Designing an antibody against a charged face of SinR

The site on SinR, a bacterial helix-turn-helix transcriptional regulator, poses a problem of mixed chemistry. Lysines, arginines and glutamates lie among tyrosines and isoleucines, so a binder must pair polar groups and cover nonpolar ones without stranding a charge.

Target sequence: MAKVNVKEYREKKNYTLRQLARISGVAKSTISKVENGRCSPSINTLEKIAIGLNVRITDLFESDYK

Starting antibody Fv: VH: QVQLQQSAAELARPGASVKMSCKASGYTFSRYEMHWVKQRPGQGLEWIGYILMRADYTEYNQNFKDKTTLTADKSSSTAYMQLNSLTSEDSAVYYCARDTIRLKFAYWGQGTLVTVSA VL: DIVLTQSPASLAVSLGQRATISCRASESLIVGGHNNLNWFQQTPGQPPKLLIYGASTLQSGVPARFSGSGSGTDFSLNIHPMEEDDTAMYFCQQQRKLPYTFGGGTKLEIK

Predicted complex (target, then binder):
């Protein structure tokens, strides 16, 4: 099962949830749910978050099948 | 083809202000952070801060927060840095640099020399 | 602030030999399993040039004689074989957290 890791990268940038939402264009509630494991984001949602955090999409998840 | 072209050297007196520019080409200016770095003669490098136009966001090293103002003009793809209340400690070369994916500094401007003298 | 300590401050190496420059961080540079440590080369009158990112990944267009190693807090830049064009200042830099910081630099010369 893929594990999503957005929070560590958001905190590296010193962004609040609200700031990342503004920067990425992803709703604050969606980012919160993704960080807490309460939803599985689409690839498009992860891409928006990755652009906002200036990382690769593949940095935002861990999987043996990368 | 990514190019960062910085404005010409500045000669200024103590207490004055200067504003330098960094014109970007070869990429979508608003999508990437534009960082600024100070280098005093014969010394190391000091990170000043960055601006991200897409989010109207600036971040500063605390040591430069009262000294510098970072701005940008999306229509001309140009980032600006203003230095205020100049002293001899501000005499340095100032670089702009663009991050690439994974937060590395792959692209640099040629530098703007600021000389502060009485 | 994360402090980066480079050693030595100055190094002279014969053509064809190995140069080794170290960088030690005051705290781990790992985020998400990746090291946030870069190496730069700077010749006089020029901007810094990125050589290595992520501690060990060679930047595009950089000769294979440059290599980086280490993890966490202890890192090294290796140049082998040493060539005339490698005379420069070398800096490590962390992007693990704000404010980003640089090492004090190492001057590398031909012996």
């Amino acid at each position: 099962m893929a594990k999503v890791n957005v929070k560590e990268y958001r905190e590296k940038k010193n962004y609040t949830l609200r700031q990342l939402a503004r920067i990425s264009g992803v709703a604050k509630s969606t980012i919160s749910k993704v960080e807490n494991g309460r939803c599985s984001p689409s690839i498009n949602t992860l891409e928006k978050i990755a652009i906002g955090l200036n990382v690769r999409i593949t940095d935002l998840f861990e999987s043996d099948y990368k | 083809q990514v190019q960062l072209q910085q404005s010409a050297a500045e000669l200024a007196r103590p207490g004055a202000s200067v504003k330098m520019s960094c014109k970007a080409s070869g990429y979508t200016f608003s999508r990437y952070e534009m960082h600024w770095v100070k280098q005093r003669p014969g010394q190391g490098l000091e990170w000043i801060g960055y601006i991200l136009m897409r989010a109207d966001y600036t971040e500063y090293n605390q040591n430069f927060k009262d000294k510098t103002t970072l701005t940008a003009d999306k229509s001309s793809s140009t980032a600006y840095m203003q230095l205020n209340s100049l002293t001899s400690e501000d005499s340095a070369v100032y670089y702009c640099a663009r991050d690439t994916i994974r937060l590395k500094f792959a692209y640099w401007g040629q530098g703007t020399l600021v000389t502060v003298s009485a | 602030d994360i402090v980066l300590t480079q050693s030595p401050a100055s190094l002279a190496v014969s053509l064809g030999q190995r140069a080794t420059i170290s960088c030690r961080a005051s705290e781990s540079l790992i985020v998400g399993g990746h090291n946030n440590l870069n190496w730069f080369q700077q010749t006089p009158g020029q901007p810094p040039k990125l050589l290595i990112y992520g501690a060990s990944t060679l930047q595009s267009g950089v000769p294979a004689r440059f290599s980086g190693s280490g993890s966490g807090t202890d890192f090294s830049l290796n140049i082998h074989p040493m060539e005339e064009d490698d005379t420069a200042m070398y800096f490590c830099q962390q992007q693990r957290k704000l404010p980003y910081t640089f090492g004090g630099g190492t001057k590398l010369e031909i012996k």

Every structure and verdict here is a prediction of how well the two proteins fit, and none has been tested by experiment. Numbering is sequential along each chain. Antibody residues are labelled heavy or light, and the others belong to SinR. Each step mutates the reference, the best design so far, and is compared with it.

Step 1. The mutations are heavy Leu52Trp + heavy Asp56Gln + heavy Arg102Asp + light Gly32Tyr. The first two residues graze Ile23 and Arg22. Heavy Arg102, in CDR-H3, bonds to the Asn54 backbone and pairs with Asp59, though it lies against the like-charged Arg56, and the backbone of light Gly32 bonds to Glu8. The set leaves the antibody a weaker predicted binder. No reliable docking emerges, so no single mutation can be blamed.

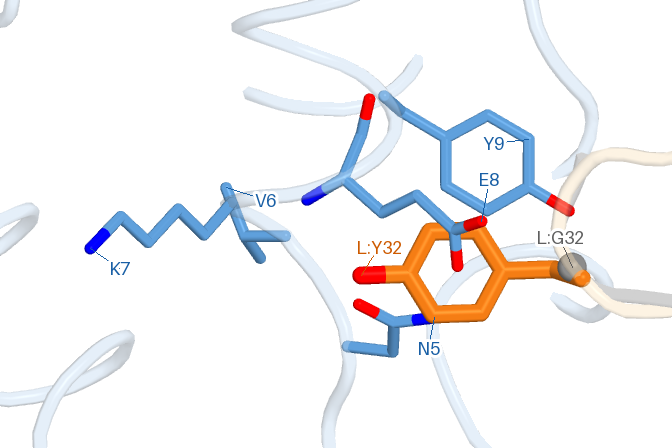
Light Gly32Tyr near SinR Asn5 through Tyr9, with the variant laid onto the earlier pose, the old residue gray, the new one orange and the target blue. Here and below, any dashes link polar atoms that lie close in one sampled model; a bond that most other predictions lack is treated as absent in the text.

Step 2. Light Gly32Lys changes only the CDR-L1 glycine that bonds to Glu8. The variant is likely a poorer binder than the reference. Its placement is uncertain, so there are no contacts to explain why.

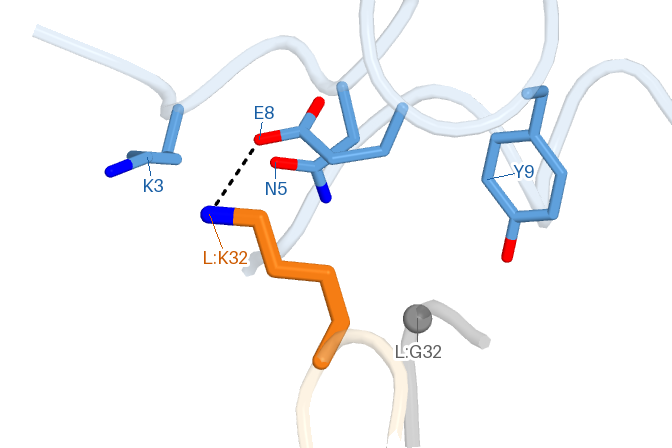
Light Gly32Lys with SinR Lys3, Asn5, Glu8 and Tyr9.

Step 3. Light Asn36Tyr replaces a CDR-L1 amide that hydrogen-bonds to Lys12. The interface is likely better than that of the reference, and the mutation is kept. The tyrosine bonds to Tyr9 and lies against Tyr9 and Lys12, while heavy Arg102 loses its salt bridge to Asp59. A ring may cover the lysine's hydrocarbon stem better than a short amide does.

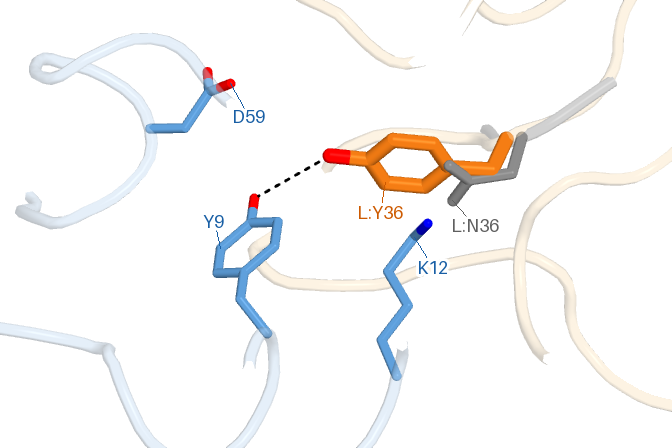
Light Asn36Tyr with SinR Tyr9, Lys12 and Asp59.

Step 4. Light Tyr36Val removes that ring from Tyr9 and Lys12. One would expect the variant to bind about as tightly as the reference, which stays unchanged. Valine makes no lasting contact, but light Leu98 gains a backbone bond to Lys12. This may compensate, and it suggests that the ring is not essential.

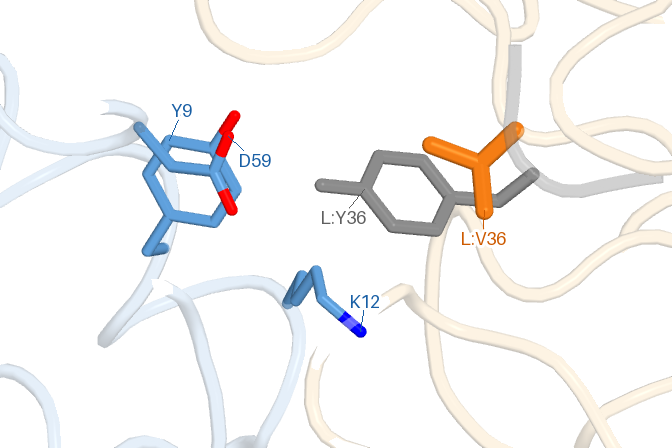
Light Tyr36Val with SinR Tyr9, Lys12 and Asp59.

Step 5. Heavy Ile101Pro alters a CDR-H3 residue resting on Arg56. Predicted binding is far better, and this variant becomes the reference. Proline fits against Asn54, Val55 and Arg56, heavy Glu33 and the heavy Asp99 backbone gain hydrogen bonds to Asn54, and heavy Arg102 no longer crowds Arg56. Proline restricts backbone rotation, so it plausibly holds the loop in a shape that complements this stretch.

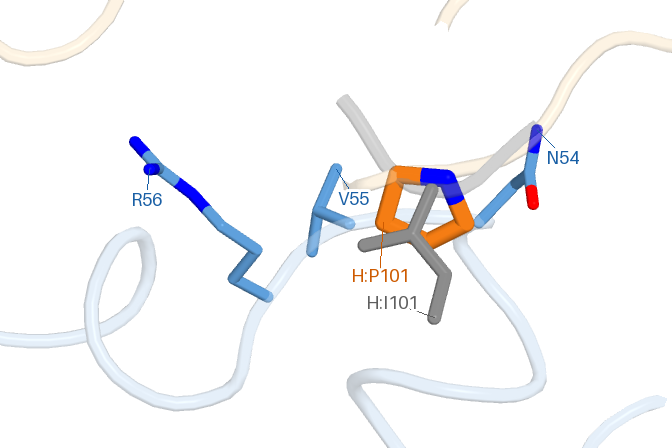
Heavy Ile101Pro with SinR Asn54, Val55 and Arg56.

Step 6. Heavy Arg54Phe replaces a CDR-H2 arginine that bonds to the Ile23 backbone. It leaves the antibody about as good a predicted binder, and is not adopted. The phenyl ring settles on Ile51, apparently trading a hydrogen bond for nonpolar contact of similar worth.

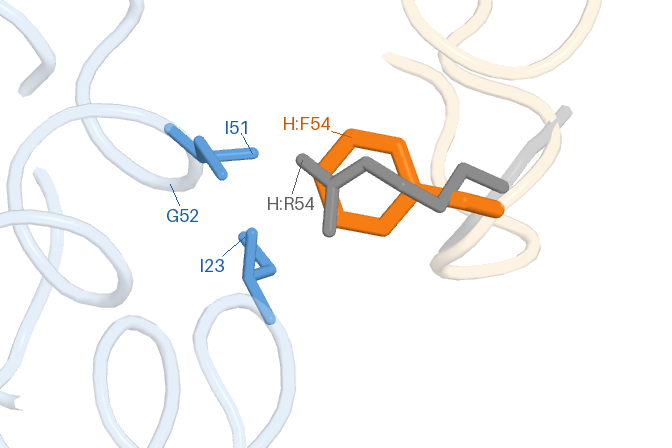
Heavy Arg54Phe with SinR Ile23, Ile51 and Gly52.

Step 7. The mutations are heavy Asp99Ser + light Arg96Ser + light Leu98Pro + light Tyr100Trp. Heavy Asp99 bonds through its backbone to Asn54. In CDR-L3, Arg96 brushes Lys12, Leu98 rests on Lys13, and Tyr100 skims both. The variant is likely a far poorer binder than the reference. It finds no dependable position on SinR. Changing both third loops may disturb their shapes, but the effects cannot be separated.

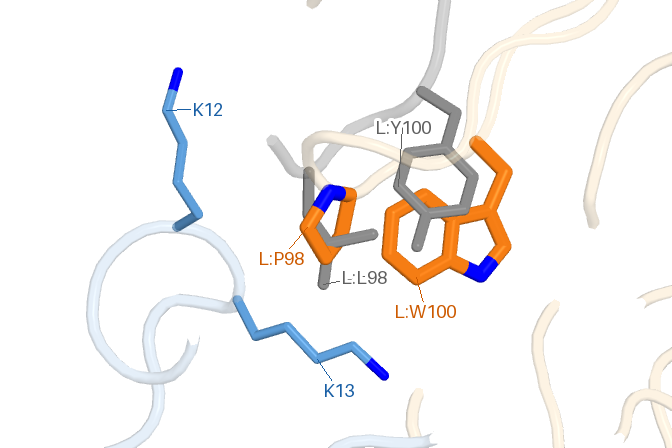
Light Leu98Pro + light Tyr100Trp with SinR Lys12 and Lys13.

Step 8. Heavy Tyr50His changes the CDR-H2 residue that hydrogen-bonds to Tyr15. The interface is likely worse than that of the reference. Histidine only grazes Lys13 and is probably too short to reach Tyr15. New contact between heavy Arg54 and Ile51 does not make up the loss.

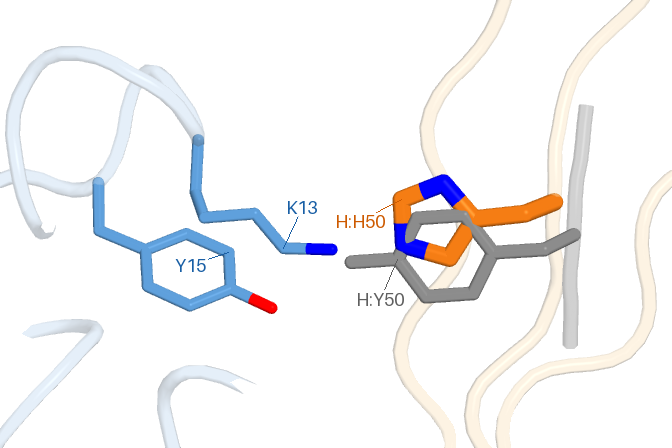
Heavy Tyr50His with SinR Lys13 and Tyr15.

Step 9. Heavy Asp99Asn neutralizes the residue whose backbone bonds to Asn54. One would expect this variant to bind more weakly than the reference. The backbone bond survives, so the contacts do not account for the decline.

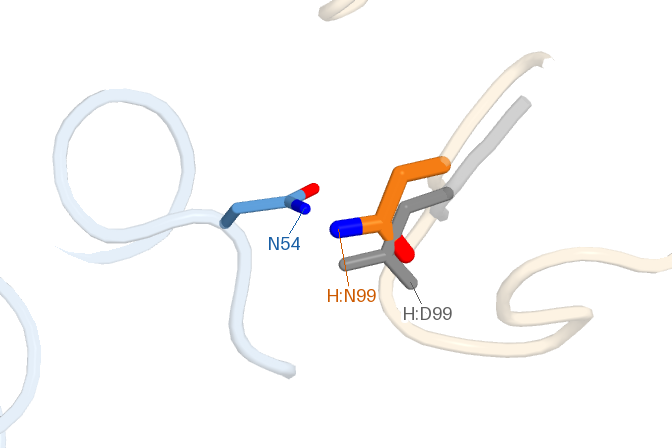
Heavy Asp99Asn with SinR Asn54.

Step 10. The mutations are heavy Arg54Phe + heavy Asp99Ala + heavy Phe105Leu + light Tyr100Trp. The first two residues bond to Ile23 and Asn54, heavy Phe105 has no stable contact, and light Tyr100 skims Lys12 and Lys13. Predicted binding is far worse than that of the reference. Heavy Phe54 covers Ile23 and Ile51, but heavy Ala99 hardly meets Asn54, and the other two make no lasting contact. Heavy Pro101 loses its hold on Asn54 through Arg56, and heavy Arg102 returns beside Arg56. CDR-H3 seems to have shifted, though no one mutation is shown to cause it.

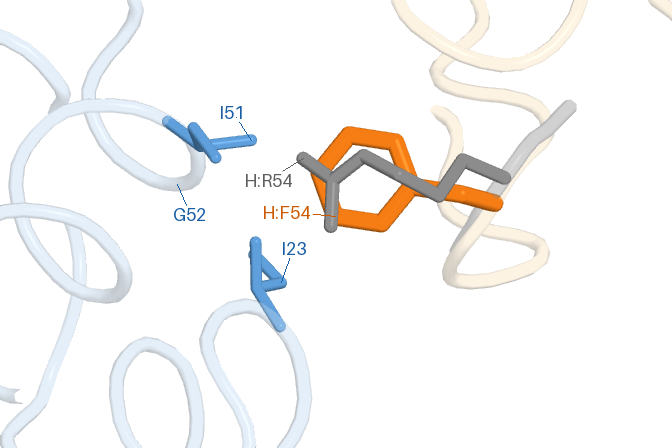
Heavy Arg54Phe with SinR Ile23, Ile51 and Gly52.

Step 11. Light Arg96Leu replaces the arginine that brushes Lys12. It leaves the antibody a weaker predicted binder. The leucine and light Lys97 now press on Lys12, and light Leu98 bonds to its backbone, while light Tyr36 loses touch with it. These contacts give no clear reason, but they show that added contact need not improve a design.

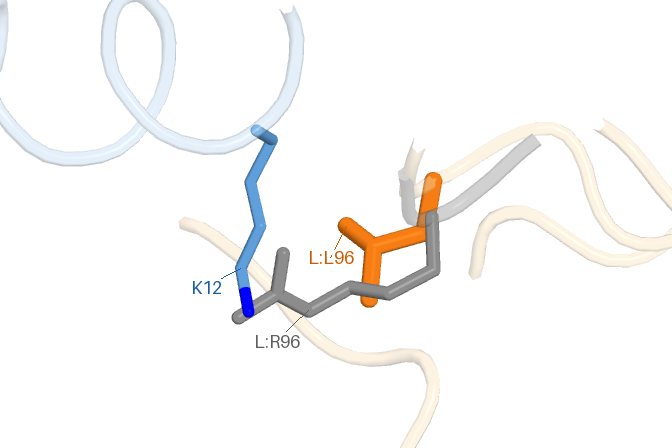
Light Arg96Leu with SinR Lys12.

Step 12. The mutations are heavy Ala55Gly + heavy Leu103Asp + light Val31Phe + light Gly32Lys. Heavy Ala55 rests on Ile23, and heavy Leu103 has no stable contact. Light Val31 lies against Glu8, Tyr9 and Lys12, with a backbone bond to Tyr9, and light Gly32 bonds to Glu8. The variant is likely a better binder than the reference, and all four mutations are carried forward. Heavy Gly55 bonds through its backbone to Arg22, heavy Asp103 stays clear of SinR, and heavy Arg31 and Arg54 gain contact with Ile51 and Ile23. Light Phe31 covers the same residues as valine, while light Tyr36 leaves Tyr9. Light Lys32 lies along Asn5, Glu8 and Tyr9, bonding to Asn5 and forming a salt bridge with Glu8 despite nearby Lys3. Credit belongs to the set. This lysine fared worse alone in step 2, so its value probably depends on its surroundings.

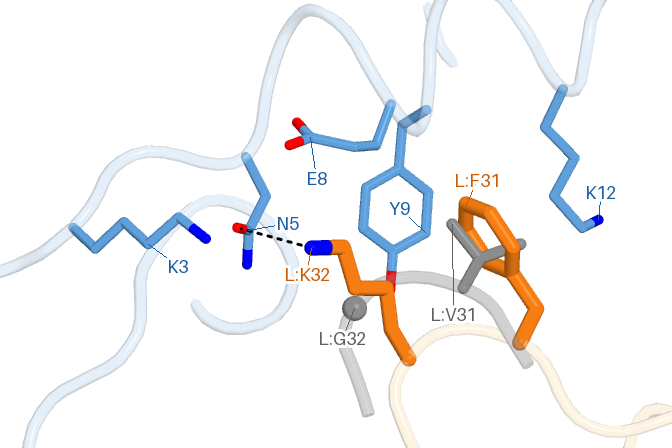
Light Gly32Lys + light Val31Phe with SinR Lys3, Asn5, Glu8, Tyr9 and Lys12.

Step 13. Heavy Asp99Ala trims a residue that now bonds to Asn54 through both backbone and side chain. The interface is likely about equal to that of the reference, which is retained. The backbone bond persists, and heavy Thr100 and Arg102 add their own to Asn54. These may offset the lost contacts of heavy Glu33 and Pro101 with Asn54, and of light Lys32 with the Glu8 charge. The carboxylate appears dispensable in this setting.

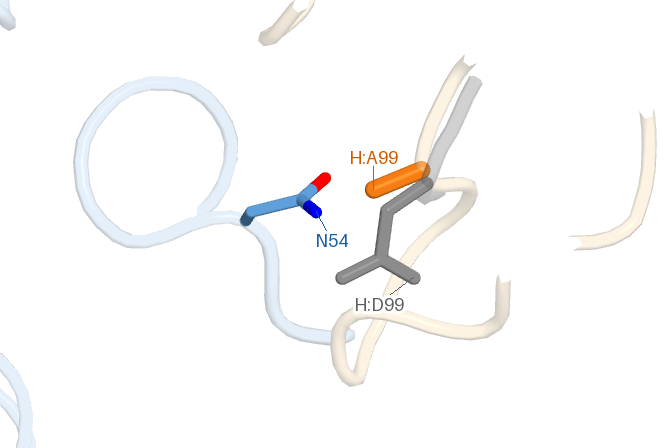
Heavy Asp99Ala with SinR Asn54.

Step 14. The mutations are heavy Glu33Gln + heavy Gly55Ala + heavy Thr100Asn + light Lys32Leu. Heavy Glu33, in CDR-H1, pairs with Lys13 and bonds to Asn54, heavy Gly55 bonds to Arg22, heavy Thr100 grazes Asn54, and light Lys32 engages Asn5, Glu8 and Tyr9. One would expect the variant to bind far more weakly than the reference. Heavy Gln33 keeps only Asn54, heavy Asn100 still grazes it, and light Leu32 touches only Tyr9. Heavy Ala55 rests on Ile23, which heavy Arg54 releases. Losing the salt bridges to Lys13 and Glu8 plausibly contributes, even though heavy Arg31 finds one with Glu47.

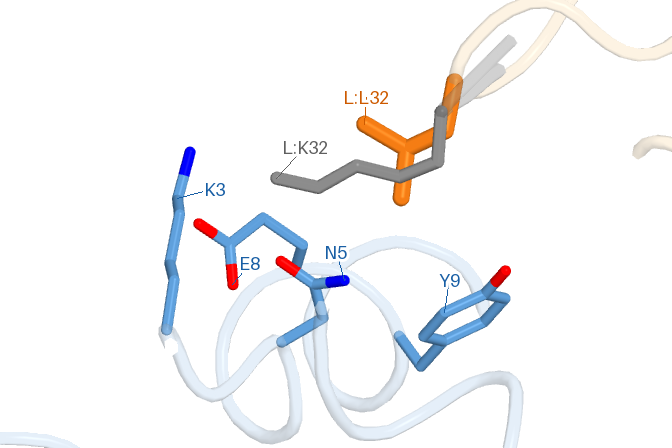
Light Lys32Leu with SinR Lys3, Asn5, Glu8 and Tyr9.

Step 15. The mutations are heavy Glu33Leu + heavy Tyr50Asp + heavy Gly55Tyr + light Tyr53Glu. The heavy residues bond to Lys13 and Asn54, to Tyr15, and to Arg22, respectively, while light Tyr53 is a framework residue without stable contact. Predicted binding is far worse than that of the reference. Heavy Leu33 merely rests on Asn54, and neither new acid engages SinR. Heavy Tyr55 spreads over Ile23 through Gly25 and bonds to the Ser24 backbone, while heavy Arg54 again leaves Ile23. Several polar anchors vanish together, which probably outweighs the new packing.

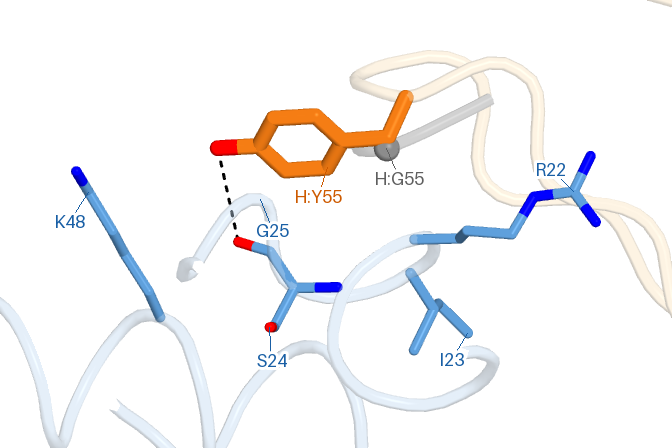
Heavy Gly55Tyr with SinR Arg22, Ile23, Ser24, Gly25 and Lys48, the old binder laid onto the new pose.

Step 16. Light Lys32Asp reverses the charge that pairs with Glu8, beside Asn5 and Tyr9. It leaves the antibody a weaker predicted binder. Aspartate bonds to and rests on Tyr9, but loses Asn5 and Glu8 and approaches the like-charged Glu62. With the present neighbors, these acids seem to favor a long, positive side chain.

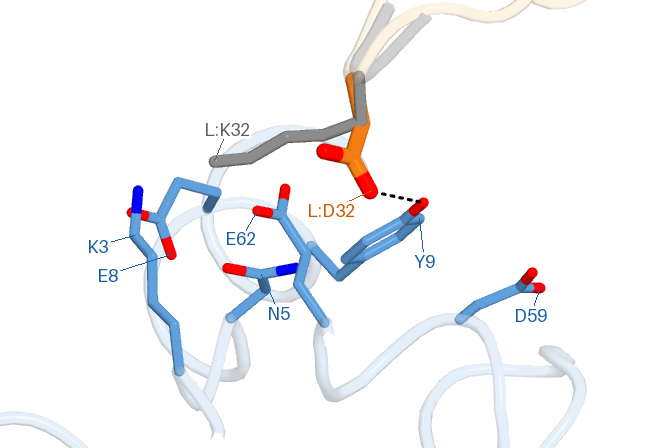
Light Lys32Asp with SinR Lys3, Asn5, Glu8, Tyr9, Asp59 and Glu62.

Step 17. Light Ala55Gly removes a methyl group from a CDR-L2 residue with no stable target contact. The variant is likely on par with the reference, and is not adopted. Glycine makes no contact either, as fits a position away from the interface.

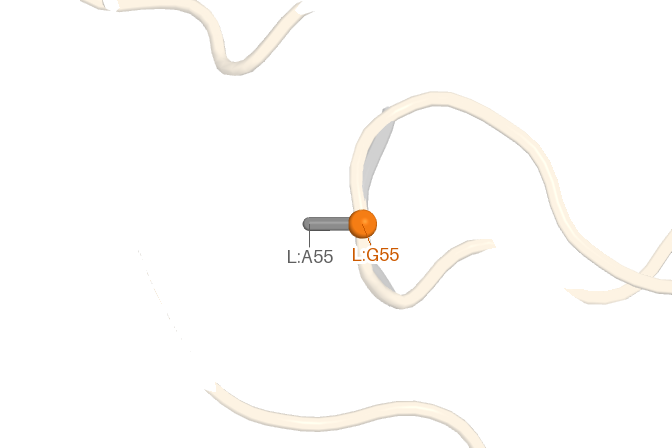
Light Ala55Gly, with no SinR residue close enough to draw.

The best design is that of step 12, carrying heavy Ala55Gly + heavy Ile101Pro + heavy Leu103Asp + light Val31Phe + light Gly32Lys + light Asn36Tyr. Its interface is confidently modelled, and it is predicted to bind far better than the starting antibody.

Final sequence: VH: QVQLQQSAAELARPGASVKMSCKASGYTFSRYEMHWVKQRPGQGLEWIGYILMRGDYTEYNQNFKDKTTLTADKSSSTAYMQLNSLTSEDSAVYYCARDTPRDKFAYWGQGTLVTVSA VL: DIVLTQSPASLAVSLGQRATISCRASESLIFKGHNYLNWFQQTPGQPPKLLIYGASTLQSGVPARFSGSGSGTDFSLNIHPMEEDDTAMYFCQQQRKLPYTFGGGTKLEIK

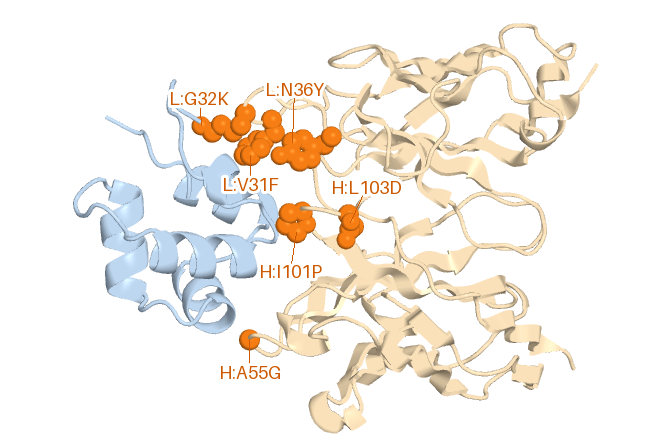
The final complex, with SinR pale blue, the antibody pale orange and the side chains that differ from the start as orange spheres.

On the heavy chain, the predictions favor proline at 101 against SinR Asn54 through Arg56, the largest gain from one mutation, and tyrosine at 50 to reach Tyr15. They also point to glutamate at 33 for Lys13 and a small residue at 55 beside Arg22, although these were changed only in groups. Heavy 54 accepts arginine or phenylalanine near Ile23 and Ile51. On the light chain, they favor phenylalanine at 31 together with lysine at 32 over Glu8 and Tyr9, and tyrosine or valine over asparagine at 36. They argue against an acid at light 32, leucine at light 96, asparagine at heavy 99, shorter residues at heavy 50, and combinations that strip several polar anchors or pull CDR-H3 away from the Asn54 loop.